# A nanobody against a Deinococcus CAP domain

The target was a CAP domain-containing protein from Deinococcus pimensis, possibly just one domain of it.

Target sequence: GGVTCPDGRGSAAARPLTSEPRLARAAQAQADFISSSGEVTHDGPDGSTPRDRAAVQGVKQGAVTEIVYLAQRPSVERAVTWWVHSDVHCAILADDRYDHAGVAVRRGPGGTAYVVVLGGPGE

Starting nanobody: QVQLQESGGGLVQPGGSLTLSCAASGYTFIRSITGWFRQAPGKENEGVAAINARDGSTTYADSVKGRFTISRDNAKDTVYLRMNSLKPEDTAIYYCASIVKSRDGSLAIEYWGQGTQVTVSS

A model of the two together, with the target as the first chain:
């Protein structure tokens, strides 16, 4: 099953991530696809992976992962924000390989897509 | 295909009780969080209560704490909202929403039911 943080939601945000514009552009590309198509997948329309999309934006080293949320009822956007925020924070706490993030949110005919691309250039 | 079906709404007097049910079917992903949201006339949609399927933890809006209880029956894949001490301010359309996730948690979809009306009137 998925990872859930049962407590400390305020403290769940204690480990900061640095915003990374190139990862945000990768996230935007996938969010555009997901919100347009309604497909929930890590595969891009061209078959690209999250690693490939980050590399196109100039992030060629370090770990890369992607989290995708799709809400199929756009009229209730507040519900998506409420839930996705919690899940992203818990994912960060469960895995310390990542220190950078890019985020995108897009509305389209397939729904509202929230895509987070996490990266860790390593030490 | 995921389907969410709410039931249990209706007309009730102030101080009365209702229990709402949200039955789910058609999952190819794993149900993660299920919650209830409501929209009163002329107001924005608001979260009421949520329950995490994995550990059973719950969250409530301040306006319903102590009066509403969310619970689940995993065998029937059903989530309940027991509403006690109902007030006219609780009048709204109540929606069930659920997040389902891939096995590794990296893909999630939020599904919504069509809503059930709760009316609290003297």
């Amino acid at each position: 099953g998925g990872v859930t943080c049962p407590d400390g939601r305020g403290s769940a945000a204690a480990r900061p991530l640095t915003s990374e514009p190139r990862l945000a552009r990768a996230a935007q590309a996938q969010a555009d696809f997901i919100s347009s198509s309604g497909e929930v997948t890590h595969d891009g329309p061209d078959g690209s992976t999250p690693r490939d999309r980050a590399a196109v934006q100039g992030v060629k080293q370090g770990a890369v992962t992607e989290i995708v949320y799709l809400a199929q009822r756009p009229s209730v956007e507040r519900a998506v924000t409420w839930w996705v925020h919690s899940d992203v924070h818990c994912a960060i706490l469960a895995d310390d390989r990542y220190d950078h993030a890019g985020v995108a949110v897009r509305r389209g005919p397939g729904g509202t897509a929230y895509v987070v691309v996490l990266g860790g250039p390593g030490e | 295909q995921v389907q969410l079906q709410e039931s249990g709404g209706g007309l009730v007097q102030p101080g009365g009780s209702l229990t709402l049910s949200c039955a789910a079917s058609g999952y190819t992903f794993i149900r993660s969080i299920t919650g209830w949201f409501r929209q009163a006339p002329g107001k924005e949609n608001e979260g009421v209560a949520a329950i995490n399927a994995r550990d059973g933890s719950t969250t409530y809006a301040d306006s319903v704490k102590g009066r509403f209880t969310i619970s689940r029956d995993n065998a029937k894949d059903t989530v309940y909202l027991r509403m006690n001490s109902l007030k006219p301010e609780d009048t709204a359309i109540y929606y069930c929403a659920s997040i389902v996730k891939s096995r590794d948690g990296s893909l999630a979809i939020e599904y919504w039911g069509q809503g059930t009306q709760v009316t609290v009137s003297s």

The site combined a strand (Thr65 to Ala71), a helical face including Trp83 and Asp87, and loops bearing Val40, His42 and Gln72. The nanobody's CDR3 loop paired with the strand through backbone hydrogen bonds. Numbering runs sequentially along each chain, without an antibody scheme.

All structures and binding effects here were computed, and however reasonable they seem, none was measured.

## CDR3 along the strand and helices

The first variant changed the nanobody's isoleucine 99 to tyrosine and leucine 107 to histidine. Ile99 had no stable contact, while Leu107 lay against the target's Val40, Thr41, His42 and Val68. The pair came out far behind the starting design in the prediction. No reliable binding arrangement emerged, and neither mutation could be blamed alone.

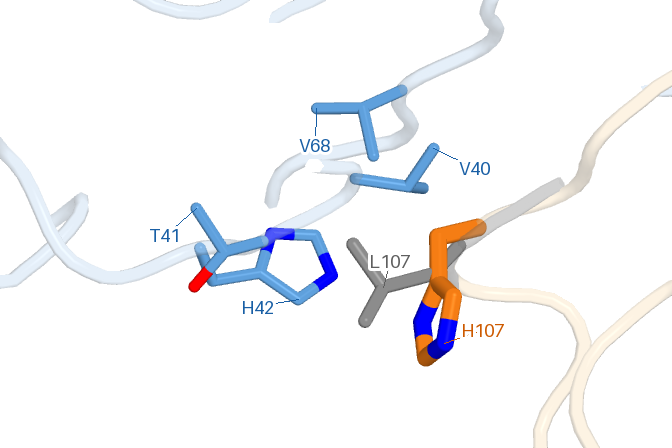
Leucine 107 to histidine near the target's Val40, Thr41, His42 and Val68, with the old side chain gray, the new one orange and target residues blue. Throughout, dashed lines are the polar contacts of just the one model drawn; the text counts only contacts that most of the models share.

Next came lysine 101 to tyrosine and isoleucine 109 to tryptophan. Lys101 had formed a salt bridge with the target's Asp87, and Ile109 had touched its Val40. In silico, the variant was level with the start and was not kept. Tyr101 met the target's Ser86 and His89, and Trp109 stayed on Val40, so new packing may have offset the lost charge pair.

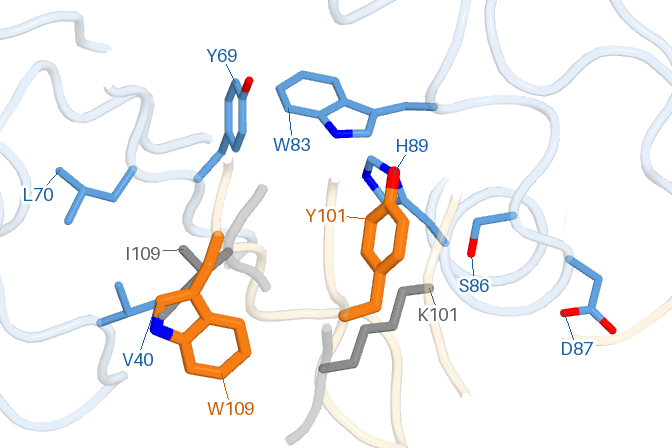
Lysine 101 to tyrosine and isoleucine 109 to tryptophan, with target residues including Val40, Ser86, Asp87 and His89.

Mutating arginine 103 to threonine altered a residue with no lasting hold on the target. The prediction was essentially unchanged, and the start remained the current lead. Thr103 also stayed clear, which probably explains the indifference, although the nanobody's Ile109 gained contact with the target's Gln72.

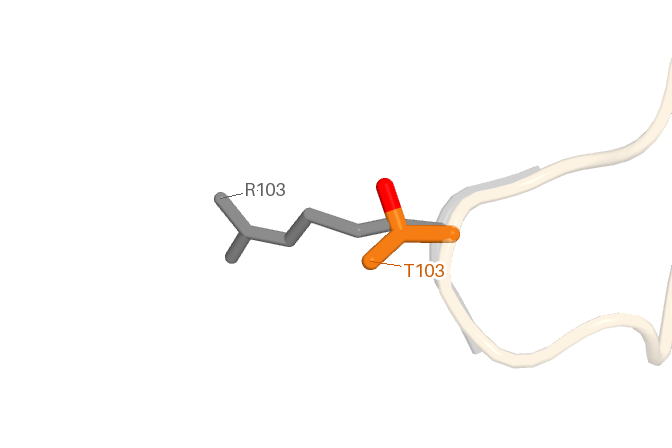
Arginine 103 to threonine, with no target residue near enough to draw.

The mutation of isoleucine 99 to valine returned to another position without a stable contact. This variant outperformed the start in silico and became the current lead. Val99 nestled against the target's Tyr69 and Val84, and Ile109 again reached Gln72. Being one carbon smaller, valine may have let strand and helix sit closer to the nanobody.

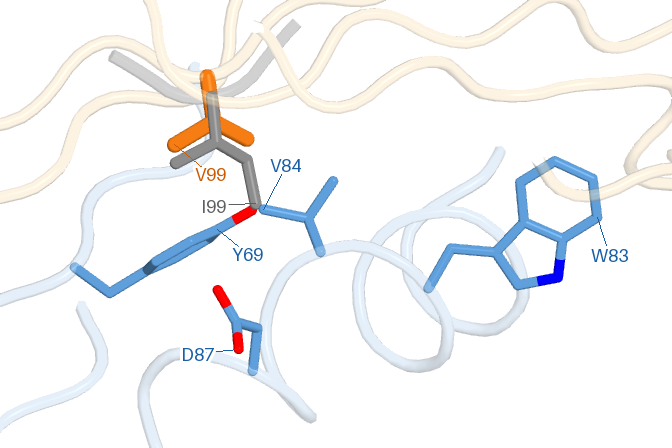
Isoleucine 99 to valine beside the target's Tyr69, Trp83, Val84 and Asp87.

The following variant changed glutamate 110 to asparagine. Glu110 had hydrogen-bonded to the target's Tyr69, packed against Tyr69, Ala71 and Val80, and paired its backbone with Leu70 and Gln72. The prediction put the variant far behind the current lead. It could not be placed convincingly on the target, perhaps because the shorter, neutral side chain could not replace glutamate's bond to Tyr69.

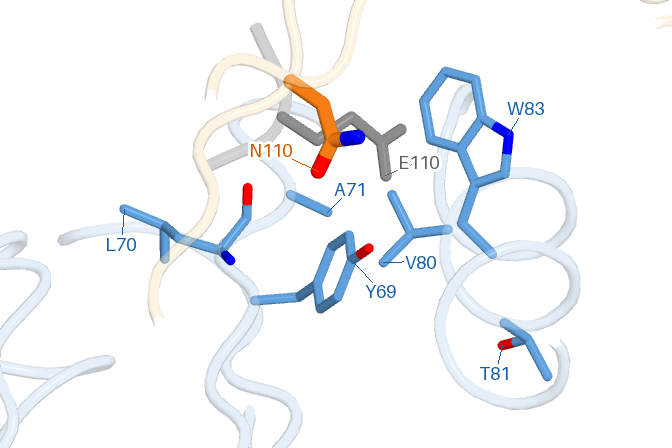
Glutamate 110 to asparagine, with target residues including Tyr69, Leu70, Ala71 and Val80.

## The two ends of CDR3

Alanine 97 to isoleucine was combined with isoleucine 109 to lysine. Ala97 had touched the target's Val80, and Ile109 its Val40 and Gln72. The pair came out ahead in the prediction, and both mutations were carried forward. The nanobody shifted, leaving Ile97 without a stable contact and laying Lys109 across the target's Val40 and Leu70. The nanobody's Phe37 gained the target's Arg78, while its Asn45 left Val76. Lysine's long stem can cover hydrophobic surface while its charge stays in water, but the benefit could not be assigned to either mutation.

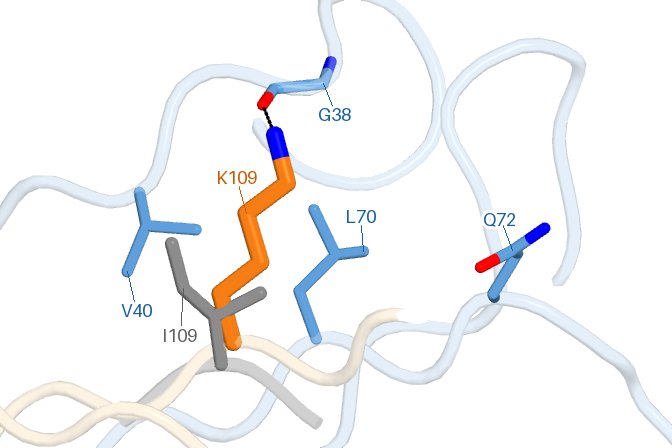
Isoleucine 109 to lysine near the target's Gly38, Val40, Leu70 and Gln72.

Valine 99 to isoleucine was then paired with lysine 109 to asparagine. Val99 had rested on the target's Tyr69, and Lys109 on its Val40 and Leu70. The variant underperformed badly in silico. With no dependable complex to inspect, the cause was uncertain, though it restored the less favored residue at 99 and removed lysine's nonpolar stem.

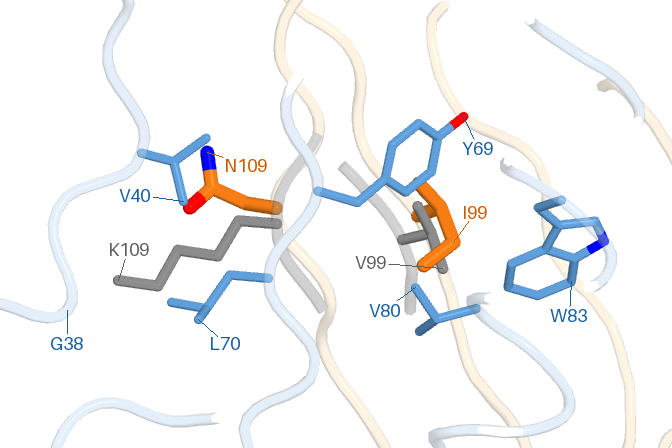
Valine 99 to isoleucine and lysine 109 to asparagine, with target residues including Val40, Tyr69 and Leu70.

## The strand edge and the His42 loop

Another variant changed serine 106 to leucine and alanine 108 to phenylalanine. Ser106 had hydrogen-bonded to the target's His42, Ala108 had touched its Tyr69, and both had paired with its strand. The combination outperformed the current lead in silico and replaced it. The nanobody repositioned but kept that pairing, with Leu106 against the target's His42 and Phe108 against its Ile67, Tyr69, Asp87 and Val88. The ring plausibly filled a mostly hydrophobic gap between strand and helix, although leucine may also have contributed.

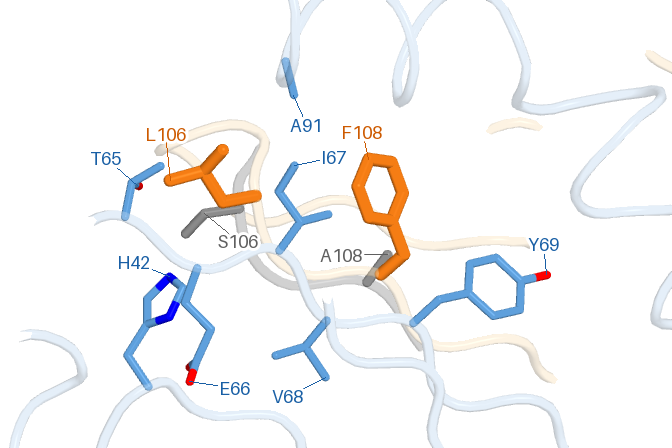
Serine 106 to leucine and alanine 108 to phenylalanine, with target residues including His42, Ile67, Val68 and Tyr69.

Glycine 105 to valine came next, together with leucine 106 to proline. Gly105 had only grazed the target's Ala91, while Leu106 had packed on His42 and paired with Val68. This variant fell far behind in the prediction. Both new residues touched His42, and Pro106 also met Ile67, but the nanobody lost its Lys101 salt bridge and the hydrogen bond from its Asp104 to the target's His42. Stiffening the loop may have pulled these neighbors out of position.

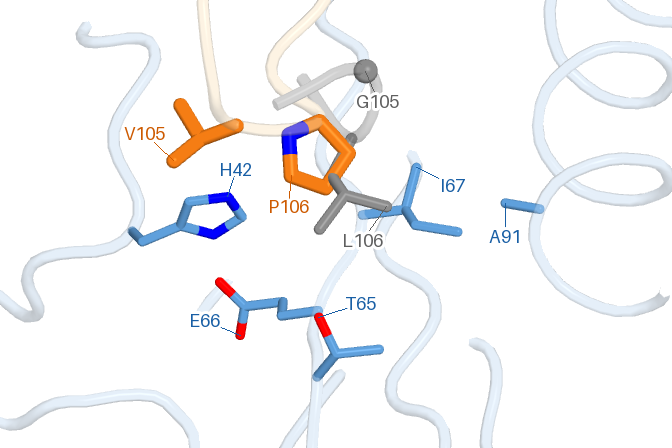
Glycine 105 to valine and leucine 106 to proline, with target residues including His42, Ile67 and Ala91.

## Between strand and helix

Valine 99 to tryptophan accompanied phenylalanine 108 to tyrosine. Val99 had contacted the target's Tyr69 and Val84, and Phe108 had spanned Ile67, Tyr69, Asp87 and Val88. In silico, the pair underperformed by a wide margin. Trp99 met the target's Val80, Trp83 and Val84, and Tyr108 hydrogen-bonded to Asp87 but lost its backbone bond with Leu70. The nanobody's Lys109 also left the target's Gly38 and Leu70, suggesting that the extra bulk pried CDR3 from the strand.

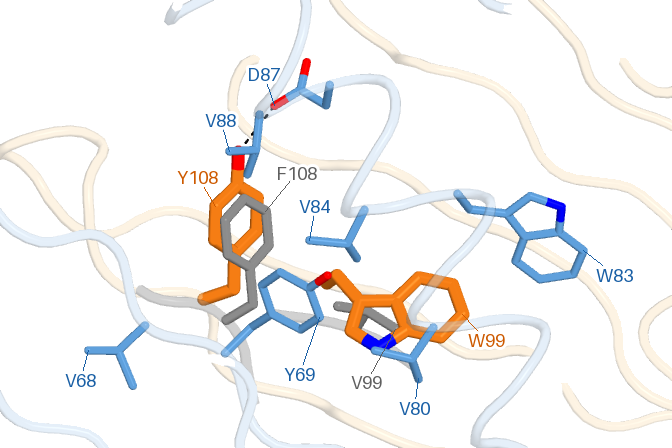
Valine 99 to tryptophan and phenylalanine 108 to tyrosine, with target residues including Tyr69, Trp83, Val84 and Asp87.

Isoleucine 33 to threonine, in CDR1, was tested with phenylalanine 108 to alanine. Ile33 had touched the target's Val84, and Phe108 had bridged strand and helix. The variant came out behind in the prediction. Thr33 made no stable contact, and Ala108 kept only the backbone pairing and its contact with Tyr69. The nanobody moved, taking its Phe37, Ala50 and Ile97 off the target's Trp83. Reduced hydrophobic coverage was the likely cost.

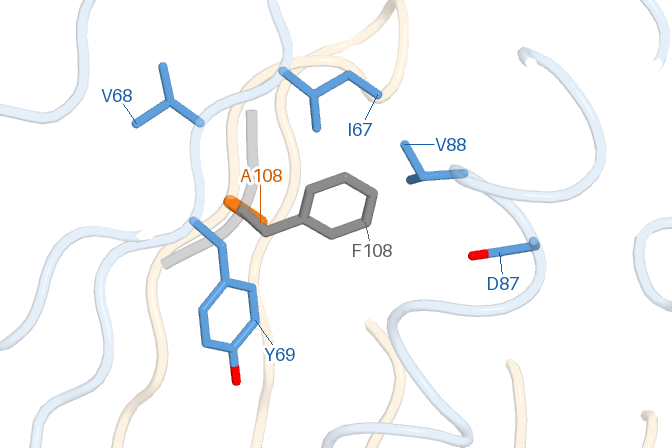
Phenylalanine 108 to alanine beside the target's Ile67, Val68, Tyr69, Asp87 and Val88.

## Around Asp87 and Val40

Lysine 101 to methionine and leucine 106 to phenylalanine altered the residues that met the target's Asp87 and His42, respectively. Together they underperformed the current lead in silico. Met101 found no lasting partner, and Phe106 traded His42 for the target's Ile67 and Ile92. Either loss could have mattered, though the salt bridge had earlier been removed without a net penalty.

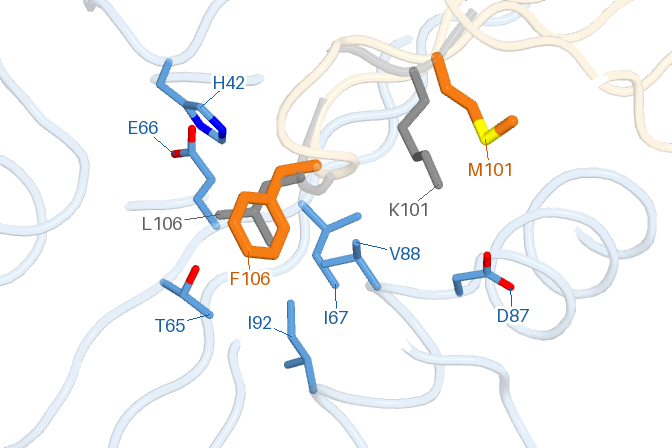
Lysine 101 to methionine and leucine 106 to phenylalanine, with target residues including His42, Ile67, Asp87 and Ile92.

Lysine 101 to tyrosine was tried again, now with leucine 107 to phenylalanine. Lys101 had paired with the target's Asp87, and Leu107 had sat among Val40, Thr41, His42 and Val68. The prediction placed this variant far behind. Tyr101 had no stable contact, Phe107 lost Val68, and a shift brought the nanobody's Asp55 near the like-charged Asp87 of the target. The ring at 107 may have fitted poorly, but its effect was not isolated.

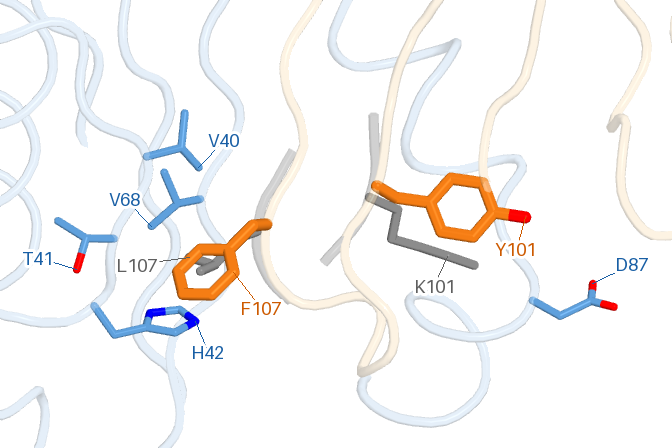
Lysine 101 to tyrosine and leucine 107 to phenylalanine near the target's Val40, Thr41, His42, Val68 and Asp87.

Leucine 107 to asparagine changed that same contact with the target's Val40, Thr41, His42 and Val68, this time alone. It underperformed severely in silico. Asn107 still touched Val40 and Val68 and hydrogen-bonded to His42, but the nanobody's Asp104 lost its own bond to that histidine. A new hydrogen bond apparently could not repay placing a polar amide on this partly hydrophobic patch.

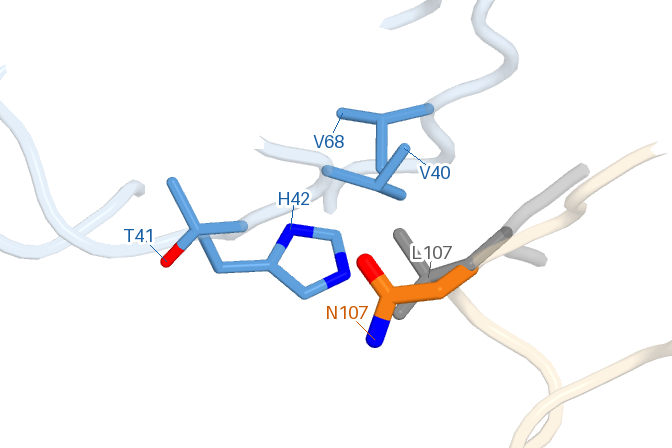
Leucine 107 to asparagine among the target's Val40, Thr41, His42 and Val68.

Phenylalanine 108 to valine was combined with tyrosine 111 to leucine. Phe108 had covered the target's Ile67, Tyr69, Asp87 and Val88, whereas Tyr111 had merely brushed Gln72. The variant came out far behind in the prediction. In a shifted complex, Val108 kept the strand pairing but packed only against the target's Tyr69 and Trp82, and Leu111 had no stable contact. Valine was probably too short to replace the ring, though the mutation at 111 may have shared the blame.

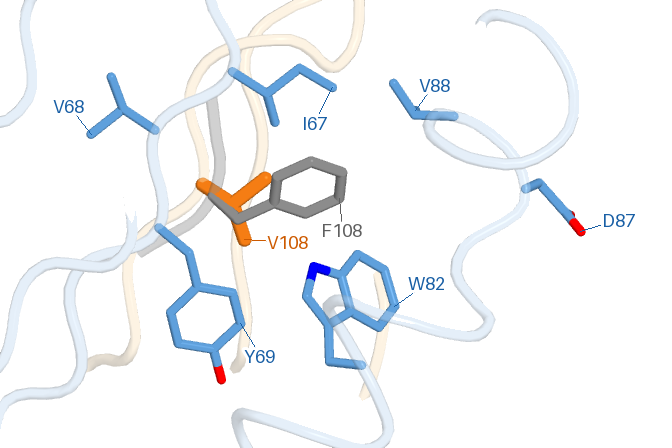
Phenylalanine 108 to valine, with target residues including Ile67, Tyr69, Trp82 and Val88.

## What the predictions favor

The best design carried Ile97, Val99, Leu106, Phe108 and Lys109. It far outperformed the start in silico, with moderate confidence in its modelled interface.

Final nanobody: QVQLQESGGGLVQPGGSLTLSCAASGYTFIRSITGWFRQAPGKENEGVAAINARDGSTTYADSVKGRFTISRDNAKDTVYLRMNSLKPEDTAIYYCISVVKSRDGLLFKEYWGQGTQVTVSS

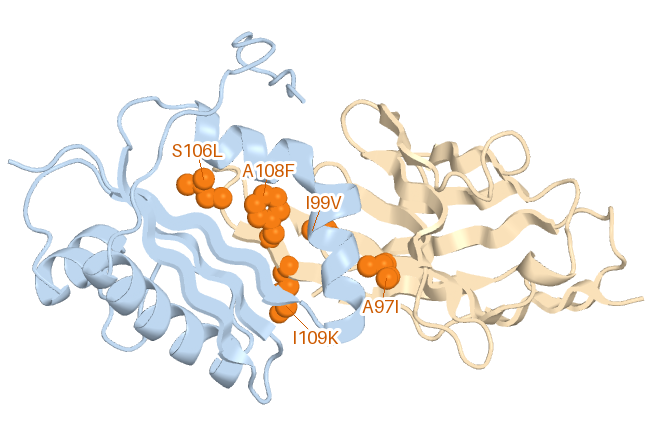
The final complex, with the target pale blue, the nanobody pale orange and the mutated side chains as orange spheres.

The predictions favor a CDR3 whose backbone at 106, 108 and 110 pairs with the target's Val68 and Leu70. Single mutations gave the clearest preferences: a small hydrophobic valine at 99 against the target's Tyr69 and Val84, leucine at 107 against its Val40 and Val68, and glutamate at 110 bonding to its Tyr69.

Paired mutations support, less directly, phenylalanine at 108 between strand and helix, leucine at 106 on the target's His42, and lysine at 109 across its Val40 and Leu70. The nanobody's Phe37, Ala50 and Ile97 covered the target's Trp83 in the final model. Lys101 complemented the target's Asp87 but was not shown to be essential, and position 103 tolerated threonine.

The predictions argue against asparagine at 107 or 110. More tentatively, they disfavor rings at 99 or 107, small side chains at 108, and stiffening the loop at 105 and 106.